# Designing a nanobody against a putative DNA polymerase beta domain protein region from Alphaproteobacteria

Target sequence: MTDKADIFKKLSTMQDELDEFGIARIGLFGSYARGTPRSDSDIDMLVEFYETPGLIQLAELHIRLEESFGRRVDIATTQMLSADLKDNVLSEVIFDDKTSQA

Starting nanobody (numbered sequentially, without an antibody scheme): QVQLQESGGGLVQPGGSLRLSCAASGTTSRLRSMGWYRQAPGKERELVASINKFGGPMYAESVEGRFTISRDNVKNTLYLQMNSLKPEDTAMYYCRDLSSKSWGQGTQVTVSS

Predicted starting complex, target first:
């Protein structure tokens, strides 16, 4: 996994599992969305749930995504984002409509 | 090689408050996706609060409104402010990265009248 296209391709293969987590869509932000990831960069994901997630649900998703991608994944939701970060994240987040249509 | 040291536990009466600390040490330590867990005698460990680098703390229903997780990135320290403590909050409390497989020694919180 070295760029955003690879990440979205992997996410499309997990669609049934993401549906079981109650996820409406997943976007990327941070270095992968900007096209400047380093080899040790975390994957920053914005996850939109159909209903507000619980603590355990979010923790389980975090672990599952790290297992799938073999690297650190950081998850945000709109409700988790601090006011200081919200504008920046929302302005750079990328949702891959091609991947989400699969 | 991040080492986490929990502290701040103790004996407190119902309705009291405690603040737990989790100091990270090590040459490259960074607090990322962190959690506070607890384990009461005879029970499984449970996650009670989590926070990551984007803020946005989350809580178990049993502690929401009473516990506040926070972090100080300069001191590389995670905190759990526990207010309105109840006897059922009695447990050993642990901090760790959500993806970690290892546990520290924890800090004991005992709430009794």
């Amino acid at each position: 996994m070295t760029d955003k296209a690879d990440i979205f391709k992997k996410l499309s293969t997990m669609q049934d599992e993401l549906d079981e987590f109650g996820i409406a869509r997943i976007g990327l932000f941070g270095s992968y969305a900007r096209g400047t990831p380093r080899s040790d960069s975390d994957i920053d994901m914005l996850v939109e749930f159909y209903e507000t997630p619980g603590l355990i649900q979010l923790a389980e998703l975090h672990i599952r995504l790290e297992e799938s991608f073999g690297r650190r994944v950081d998850i945000a939701t709109t409700q988790m984002l601090s006011a200081d970060l919200k504008d920046n994240v929302l302005s750079e987040v990328i949702f891959d409509d091609k991947t989400s249509q699969a | 090689q991040v080492q986490l040291q929990e502290s701040g536990g103790g004996l407190v009466q119902p309705g009291g408050s405690l603040r737990l600390s989790c100091a990270a040490s090590g040459t490259t330590s960074r607090l990322r996706s962190m959690g506070w867990y607890r384990q009461a005698p005879g029970k499984e460990r449970e996650l009670v609060a989590s926070i990551n680098k984007f803020g946005g703390p989350m809580y178990a229903e049993s502690v929401e409104g009473r516990f506040t997780i926070s972090r100080d990135n300069v001191k590389n320290t995670l905190y759990l402010q526990m207010n309105s403590l109840k006897p059922e909050d009695t447990a050993m409390y642990y901090c760790r990265d959500l993806s970690s497989k290892s546990w520290g020694q924890g800090t004991q919180v005992t709430v009794s009248s």

Every structure and outcome described here is a computational prediction, not a measurement.

## p.Ser33Val and p.Gly55Phe

What happens when two small binder residues become larger and hydrophobic? Ser33 in CDR1 grazes the target's His62 and Asp74, and Gly55 in CDR2 grazes its Met80.

The step is predicted to be very harmful, so the starting design remains the incumbent. No reliable binding arrangement emerges. The CDR2 turn may need glycine's flexibility, but either change could be responsible.

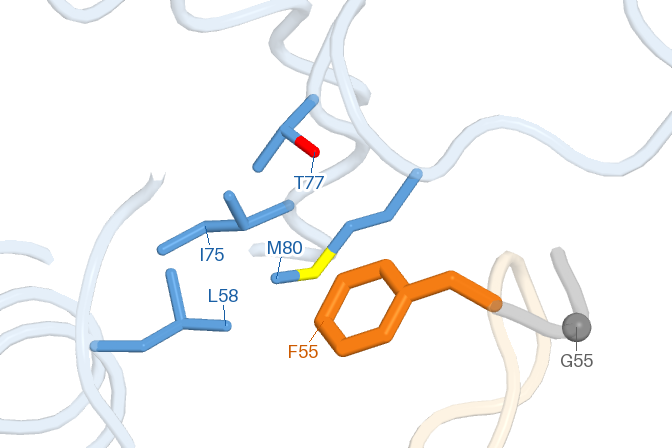
Close-up of p.Gly55Phe near the target's Leu58, Ile75, Thr77 and Met80, with the old side chain gray, the new one orange and target residues blue. These views use one predicted model apiece and draw its polar contacts as dashes; only those that persist from model to model count as bonds in the text.

## p.Ser33Phe and p.Asp97Glu

How does a ring at position 33 fare alongside a longer acid in CDR3? Ser33 makes only glancing contact, while Asp97 forms a salt bridge with the target's Arg72.

This pair is predicted to be helpful and is carried forward. Phe33 rests against the target's Leu58 and His62, while Glu97 has no consistent partner in this model. The binder's Phe54 loses contact with Asp44, and its Ser99 loses a hydrogen bond to His62. Covering the target helix with a ring plausibly outweighs these losses, though neither change is tested alone.

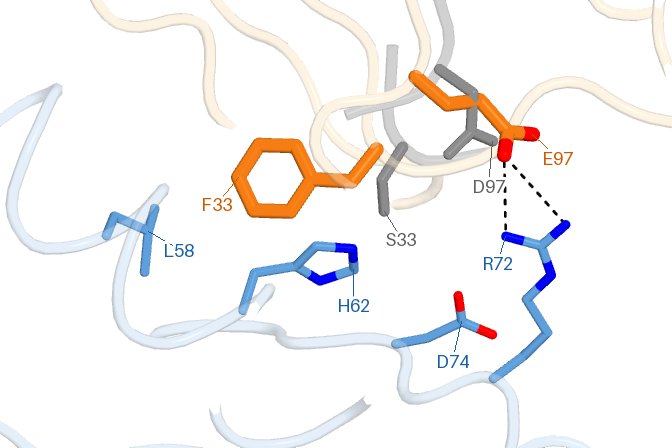
Close-up of p.Ser33Phe and p.Asp97Glu with the target's Leu58, His62, Arg72 and Asp74.

## p.Phe33Met and p.Glu97Trp

What if position 33 becomes flexible and position 97 aromatic? Phe33 lies against the target's Leu58 and His62, and Glu97 has no lasting contact.

The combination is predicted to be very harmful and is dropped. The nanobody cannot be placed with confidence. Methionine may cover the helix less well, or tryptophan may be too bulky.

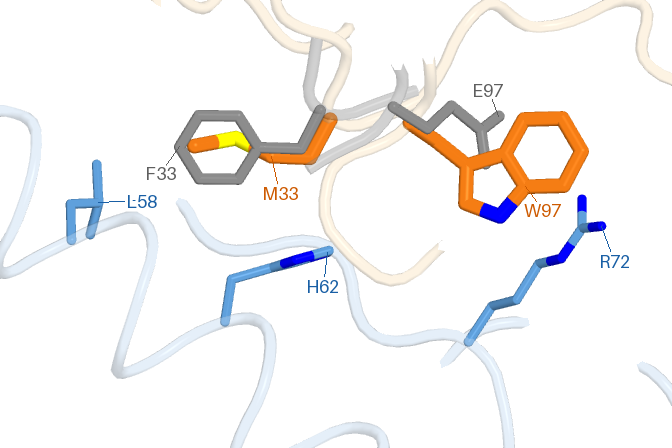
Close-up of p.Phe33Met and p.Glu97Trp with the target's Leu58, His62 and Arg72.

## p.Lys53Glu

What does reversing a charge in CDR2 do? Lys53 forms salt bridges with the target's Asp44 and Asp74 and lies against the latter.

On its own, this change is predicted to be very harmful, and lysine stays. No dependable complex is found, probably because glutamate replaces attraction to two aspartates with repulsion.

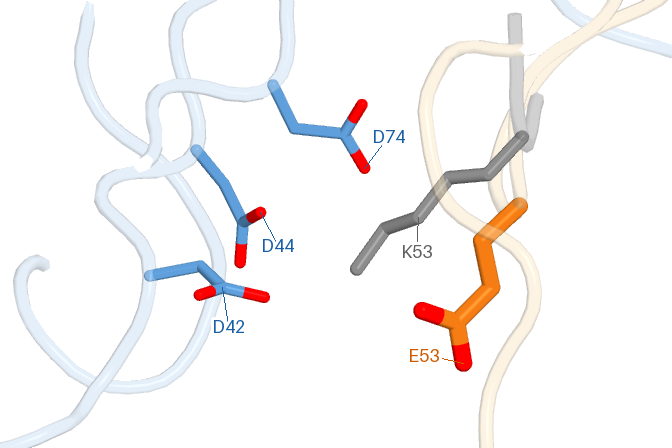
Close-up of p.Lys53Glu with the target's Asp42, Asp44 and Asp74.

## p.Leu98Ile

Does the position of a side chain's branch matter? Leu98 in CDR3 touches Ala59 on the target helix.

The change is predicted to be helpful and joins the incumbent. Ile98 reaches the target's Ala59, His62 and Ile63, and the binder's Phe33 now meets Ala59 too. Since size and hydrophobicity hardly differ, the likely gain is a better fit of shape.

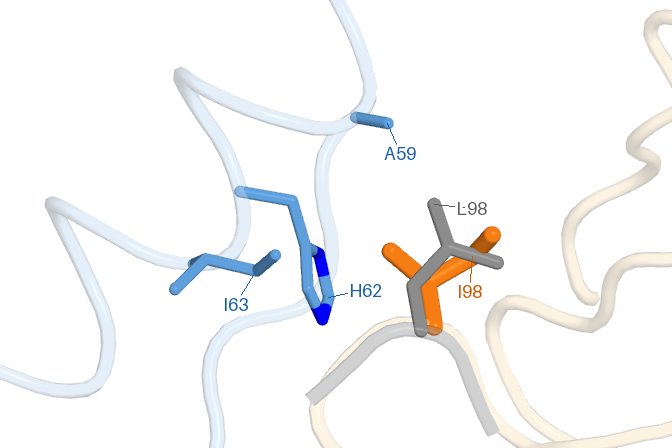
Close-up of p.Leu98Ile with the target's Ala59, His62 and Ile63.

## p.Ser29Val and p.Met58Leu

What comes of adding branched side chains to CDR1 and CDR2? Ser29 has no regular target contact, while Met58 sits against the target's Gly54, Leu55, Leu58 and Met80.

Together they are predicted to be helpful, and both are kept. Val29 still has no partner. The binder's Leu58 retains all those neighbours except Gly54, and its Arg32 loses a salt bridge with the target's Asp74. The contacts do not explain the gain, though the less flexible leucine may suit this hydrophobic patch.

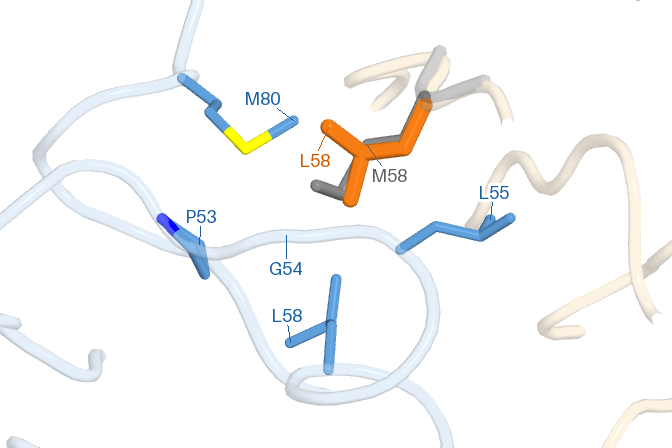
Close-up of p.Met58Leu with the target's Pro53, Gly54, Leu55, Leu58 and Met80.

## p.Phe33Pro and p.Phe54Trp

How do other rings compare with these two phenylalanines? Phe33 covers the target's Leu58, Ala59 and His62, while Phe54 in CDR2 nestles among its Phe29, Asp74, Ile75, Ala76 and Leu81.

The prediction is that the step is very harmful, so neither change stays. Pro33 retains only His62, and Trp54 loses Asp74 and Ile75. Proline probably covers too little surface, and tryptophan may be too large to seat fully.

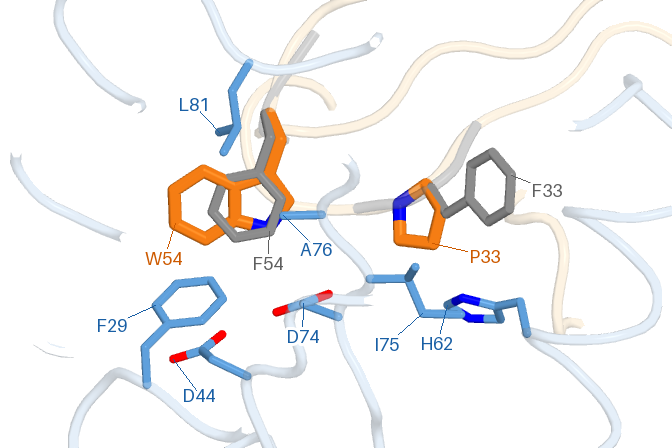
Close-up of p.Phe54Trp and p.Phe33Pro with the target's Phe29, Asp44, His62, Asp74, Ile75, Ala76 and Leu81.

## p.Gly56Ile and p.Ile98Gln

What follows from adding bulk in CDR2 and polarity in CDR3? Gly56 brushes the target's Met80, and in the incumbent Ile98 contacts its Ala59 and Ile63.

These changes are predicted to be very harmful and are discarded. The binding geometry becomes uncertain. Isoleucine could strain the CDR2 turn, while glutamine would put a polar amide against hydrophobic side chains.

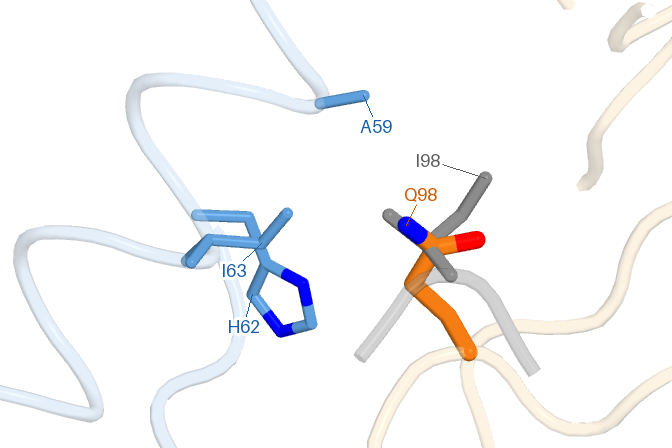
Close-up of p.Ile98Gln with the target's Ala59, His62 and Ile63.

## p.Pro57Thr and p.Ser99His

What if a proline gives way to threonine and a serine to histidine? Pro57 in CDR2 skims the target's Met80, and Ser99 in CDR3 hydrogen-bonds to its Glu66.

The pair is predicted to be very harmful, leaving the incumbent unchanged. Thr57 stays peripheral, and His99 keeps the hydrogen bond while leaning on Glu66. However, the binder's Asn52 loses its hydrogen bond to the backbone of the target's Ile75. A looser CDR2 or a bulkier residue 99 may shift the fit.

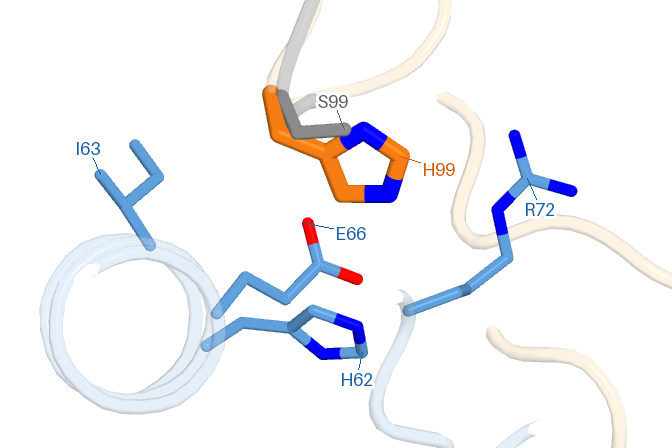
Close-up of p.Ser99His with the target's His62, Ile63, Glu66 and Arg72.

## p.Arg32Tyr and p.Phe33Leu

How does CDR1 respond to two neighbouring changes? Arg32 forms a salt bridge with the target's Asp42 and lies against its like-charged Arg72. Phe33 spans the target's Leu58, Ala59 and His62.

This step is predicted to be very harmful and is not kept. Tyr32 hydrogen-bonds to Asp42 and touches Arg72 and Asp74, while Leu33 loses Ala59. The binder's Phe54 gains a backbone hydrogen bond with the target's Ser82 and contact with Leu85, but its Lys53 loses the Asp44 bridge. The two lost salt bridges may matter more than the added contacts.

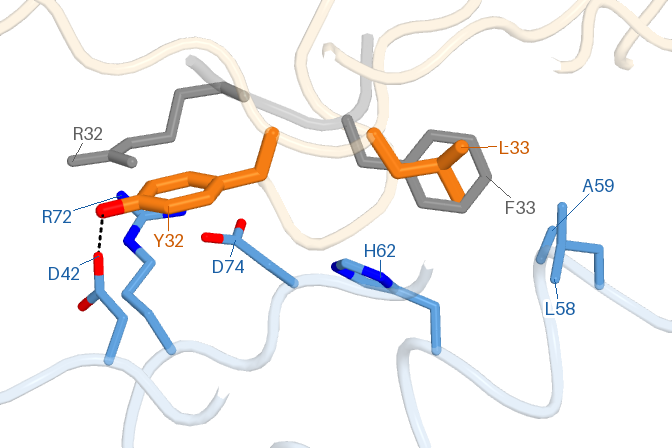
Close-up of p.Arg32Tyr and p.Phe33Leu with the target's Asp42, Leu58, Ala59, His62, Arg72 and Asp74.

## p.Leu31Ile and p.Glu97Thr

What happens when CDR1 is subtly reshaped and CDR3 loses a charge? Leu31 only grazes the target's Asp74, while Glu97 forms a salt bridge with its Arg72 in the current incumbent.

The result is predicted to be harmful, and both changes are dropped. Ile31 remains marginal and Thr97 finds no steady partner, although the binder's Phe54 again gains the target's Ser82 and Leu85. The missing salt bridge is the likelier cause.

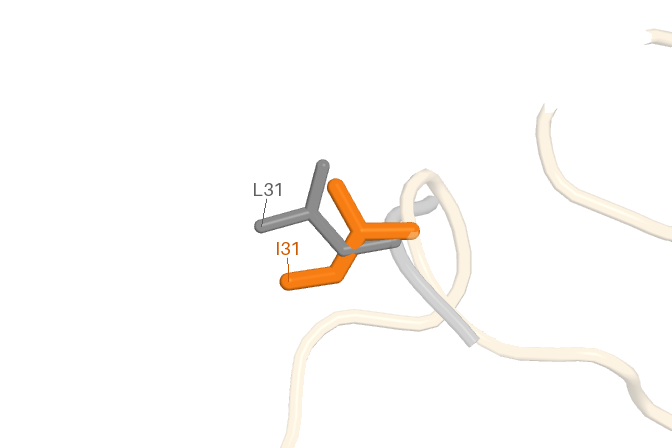
Close-up of p.Leu31Ile, with no target residue near enough to be drawn.

## p.Ser99Phe

What does a hydrophobic ring do at position 99? The binder's serine there hydrogen-bonds to the target's Glu66.

This single change is predicted to be very harmful, so serine stays. Phe99 presses against the target's Ile63 and Glu66 but cannot make the hydrogen bond. The binder's Ile98 loses Ile63, while its Phe54 gains Leu85. The ring seems to displace a useful neighbour as well as removing a polar contact.

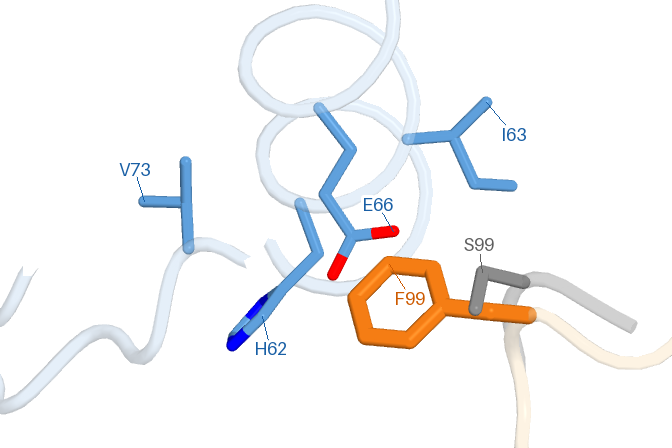
Close-up of p.Ser99Phe with the target's His62, Ile63, Glu66 and Val73.

## p.Leu58Met and p.Ile98Leu

What if two positions return to their starting residues? The binder's Leu58 contacts the target's Leu55, Leu58 and Met80, and its Ile98 contacts Ala59 and Ile63.

Reverting is predicted to be harmful, and the incumbent stands. Met58 gains the target's Gly54 but loses Met80, Leu98 keeps only Ala59, and the binder's Phe33 loses Ala59. This agrees with the earlier gain from isoleucine, but leaves the share of position 58 unclear.

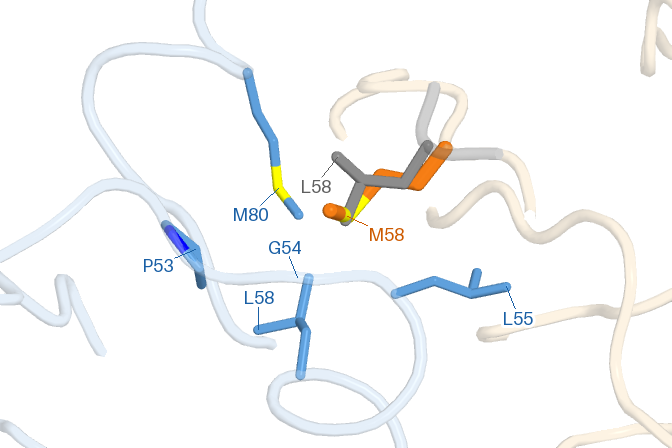
Close-up of p.Leu58Met with the target's Pro53, Gly54, Leu55, Leu58 and Met80.

## p.Phe33Ser and p.Ile98Phe

How does moving the ring from CDR1 to CDR3 turn out? Phe33 covers the target's Leu58, Ala59 and His62, and Ile98 meets its Ala59 and Ile63.

The move is predicted to be very harmful and is abandoned. Ser33 hydrogen-bonds to His62, while Phe98 touches Ala59 and His62 but misses Ile63. The binder's Phe54 and Gly56 gain backbone hydrogen bonds with the target's Ser82 and Met80, respectively. These apparently cannot make up for poorer hydrophobic cover of the helix.

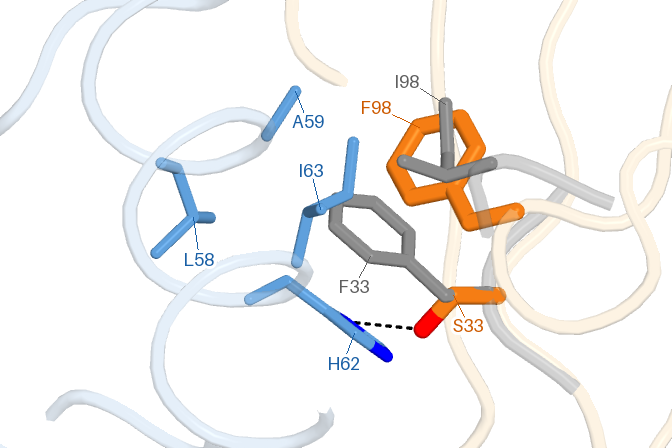
Close-up of p.Ile98Phe and p.Phe33Ser with the target's Leu58, Ala59, His62 and Ile63.

## p.Tyr59Ile

What does an aliphatic side chain do at the end of CDR2? Tyr59 makes only faint contact with the target's Leu55.

The change is predicted to be harmless but brings no clear gain, so tyrosine stays. Ile59 is equally peripheral, which probably explains the tolerance. The binder's Phe54 picks up the target's Met80 and Leu85, while the binder's Leu58 loses Met80.

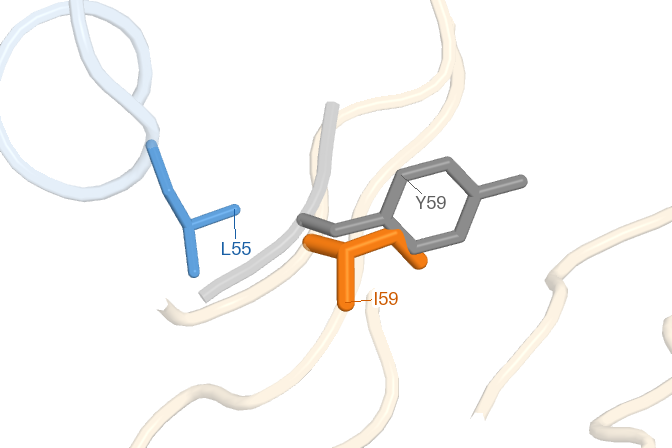
Close-up of p.Tyr59Ile with the target's Leu55.

## p.Arg32Ile and p.Ser99Phe

What if two polar contacts become hydrophobic at once? Arg32 pairs with the target's Asp42 beside Arg72, and Ser99 hydrogen-bonds to its Glu66.

The combination is predicted to be very harmful and is dropped. No trustworthy complex emerges. Isoleucine cannot form a salt bridge, but p.Ser99Phe already fares badly alone, so the cost at position 32 is unknown.

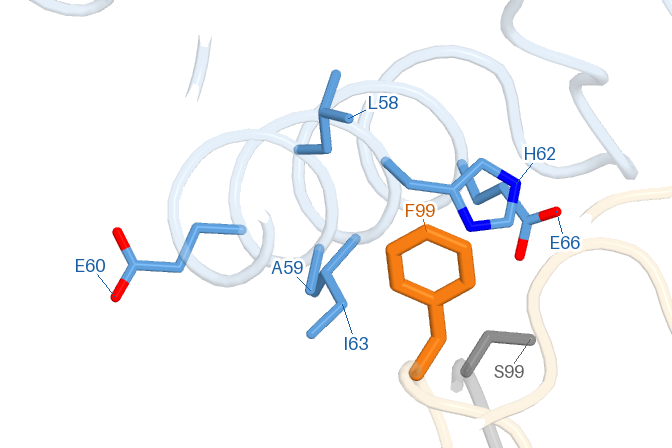
Close-up of p.Ser99Phe with the target's Leu58, Ala59, Glu60, His62, Ile63 and Glu66.

## The resulting design and what the target favors

The best design carries p.Ser29Val, p.Ser33Phe, p.Met58Leu, p.Asp97Glu and p.Leu98Ile. It is predicted to be far better than the start, with a confidently modelled interface.

Final nanobody: QVQLQESGGGLVQPGGSLRLSCAASGTTVRLRFMGWYRQAPGKERELVASINKFGGPLYAESVEGRFTISRDNVKNTLYLQMNSLKPEDTAMYYCREISSKSWGQGTQVTVSS

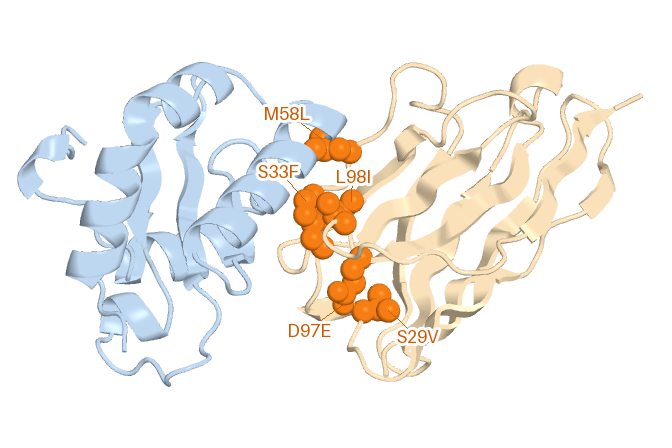
The whole final complex, with the target pale blue, the binder pale orange and side chains that differ from the start as orange spheres.

The predictions favor well-fitted hydrophobic side chains along the target helix. The binder's Phe33 and Ile98 together cover the target's Leu58, Ala59, His62 and Ile63, while its framework Leu47 and CDR2 Leu58 flank the target's Leu55. Nearby, the binder's Phe54 fits among the target's Phe29, Ile75, Ala76 and Leu81.

They also favor complementary polar partners: the binder's Lys53 for the target's Asp44 and Asp74, Arg32 for Asp42, an acid at 97 for Arg72, a small hydrogen-bonding Ser99 for Glu66, and Asn52 for the Ile75 backbone. Single changes support Lys53, Ile98 and Ser99 most directly; the rest relies on paired changes or modelled contacts.

The predictions most clearly disfavor an acid at binder position 53 and phenylalanine at 99. Less certainly, they disfavor replacing Phe33 or Pro57, removing the charge at 32 or 97, and enlarging Phe54, Gly55 or Gly56.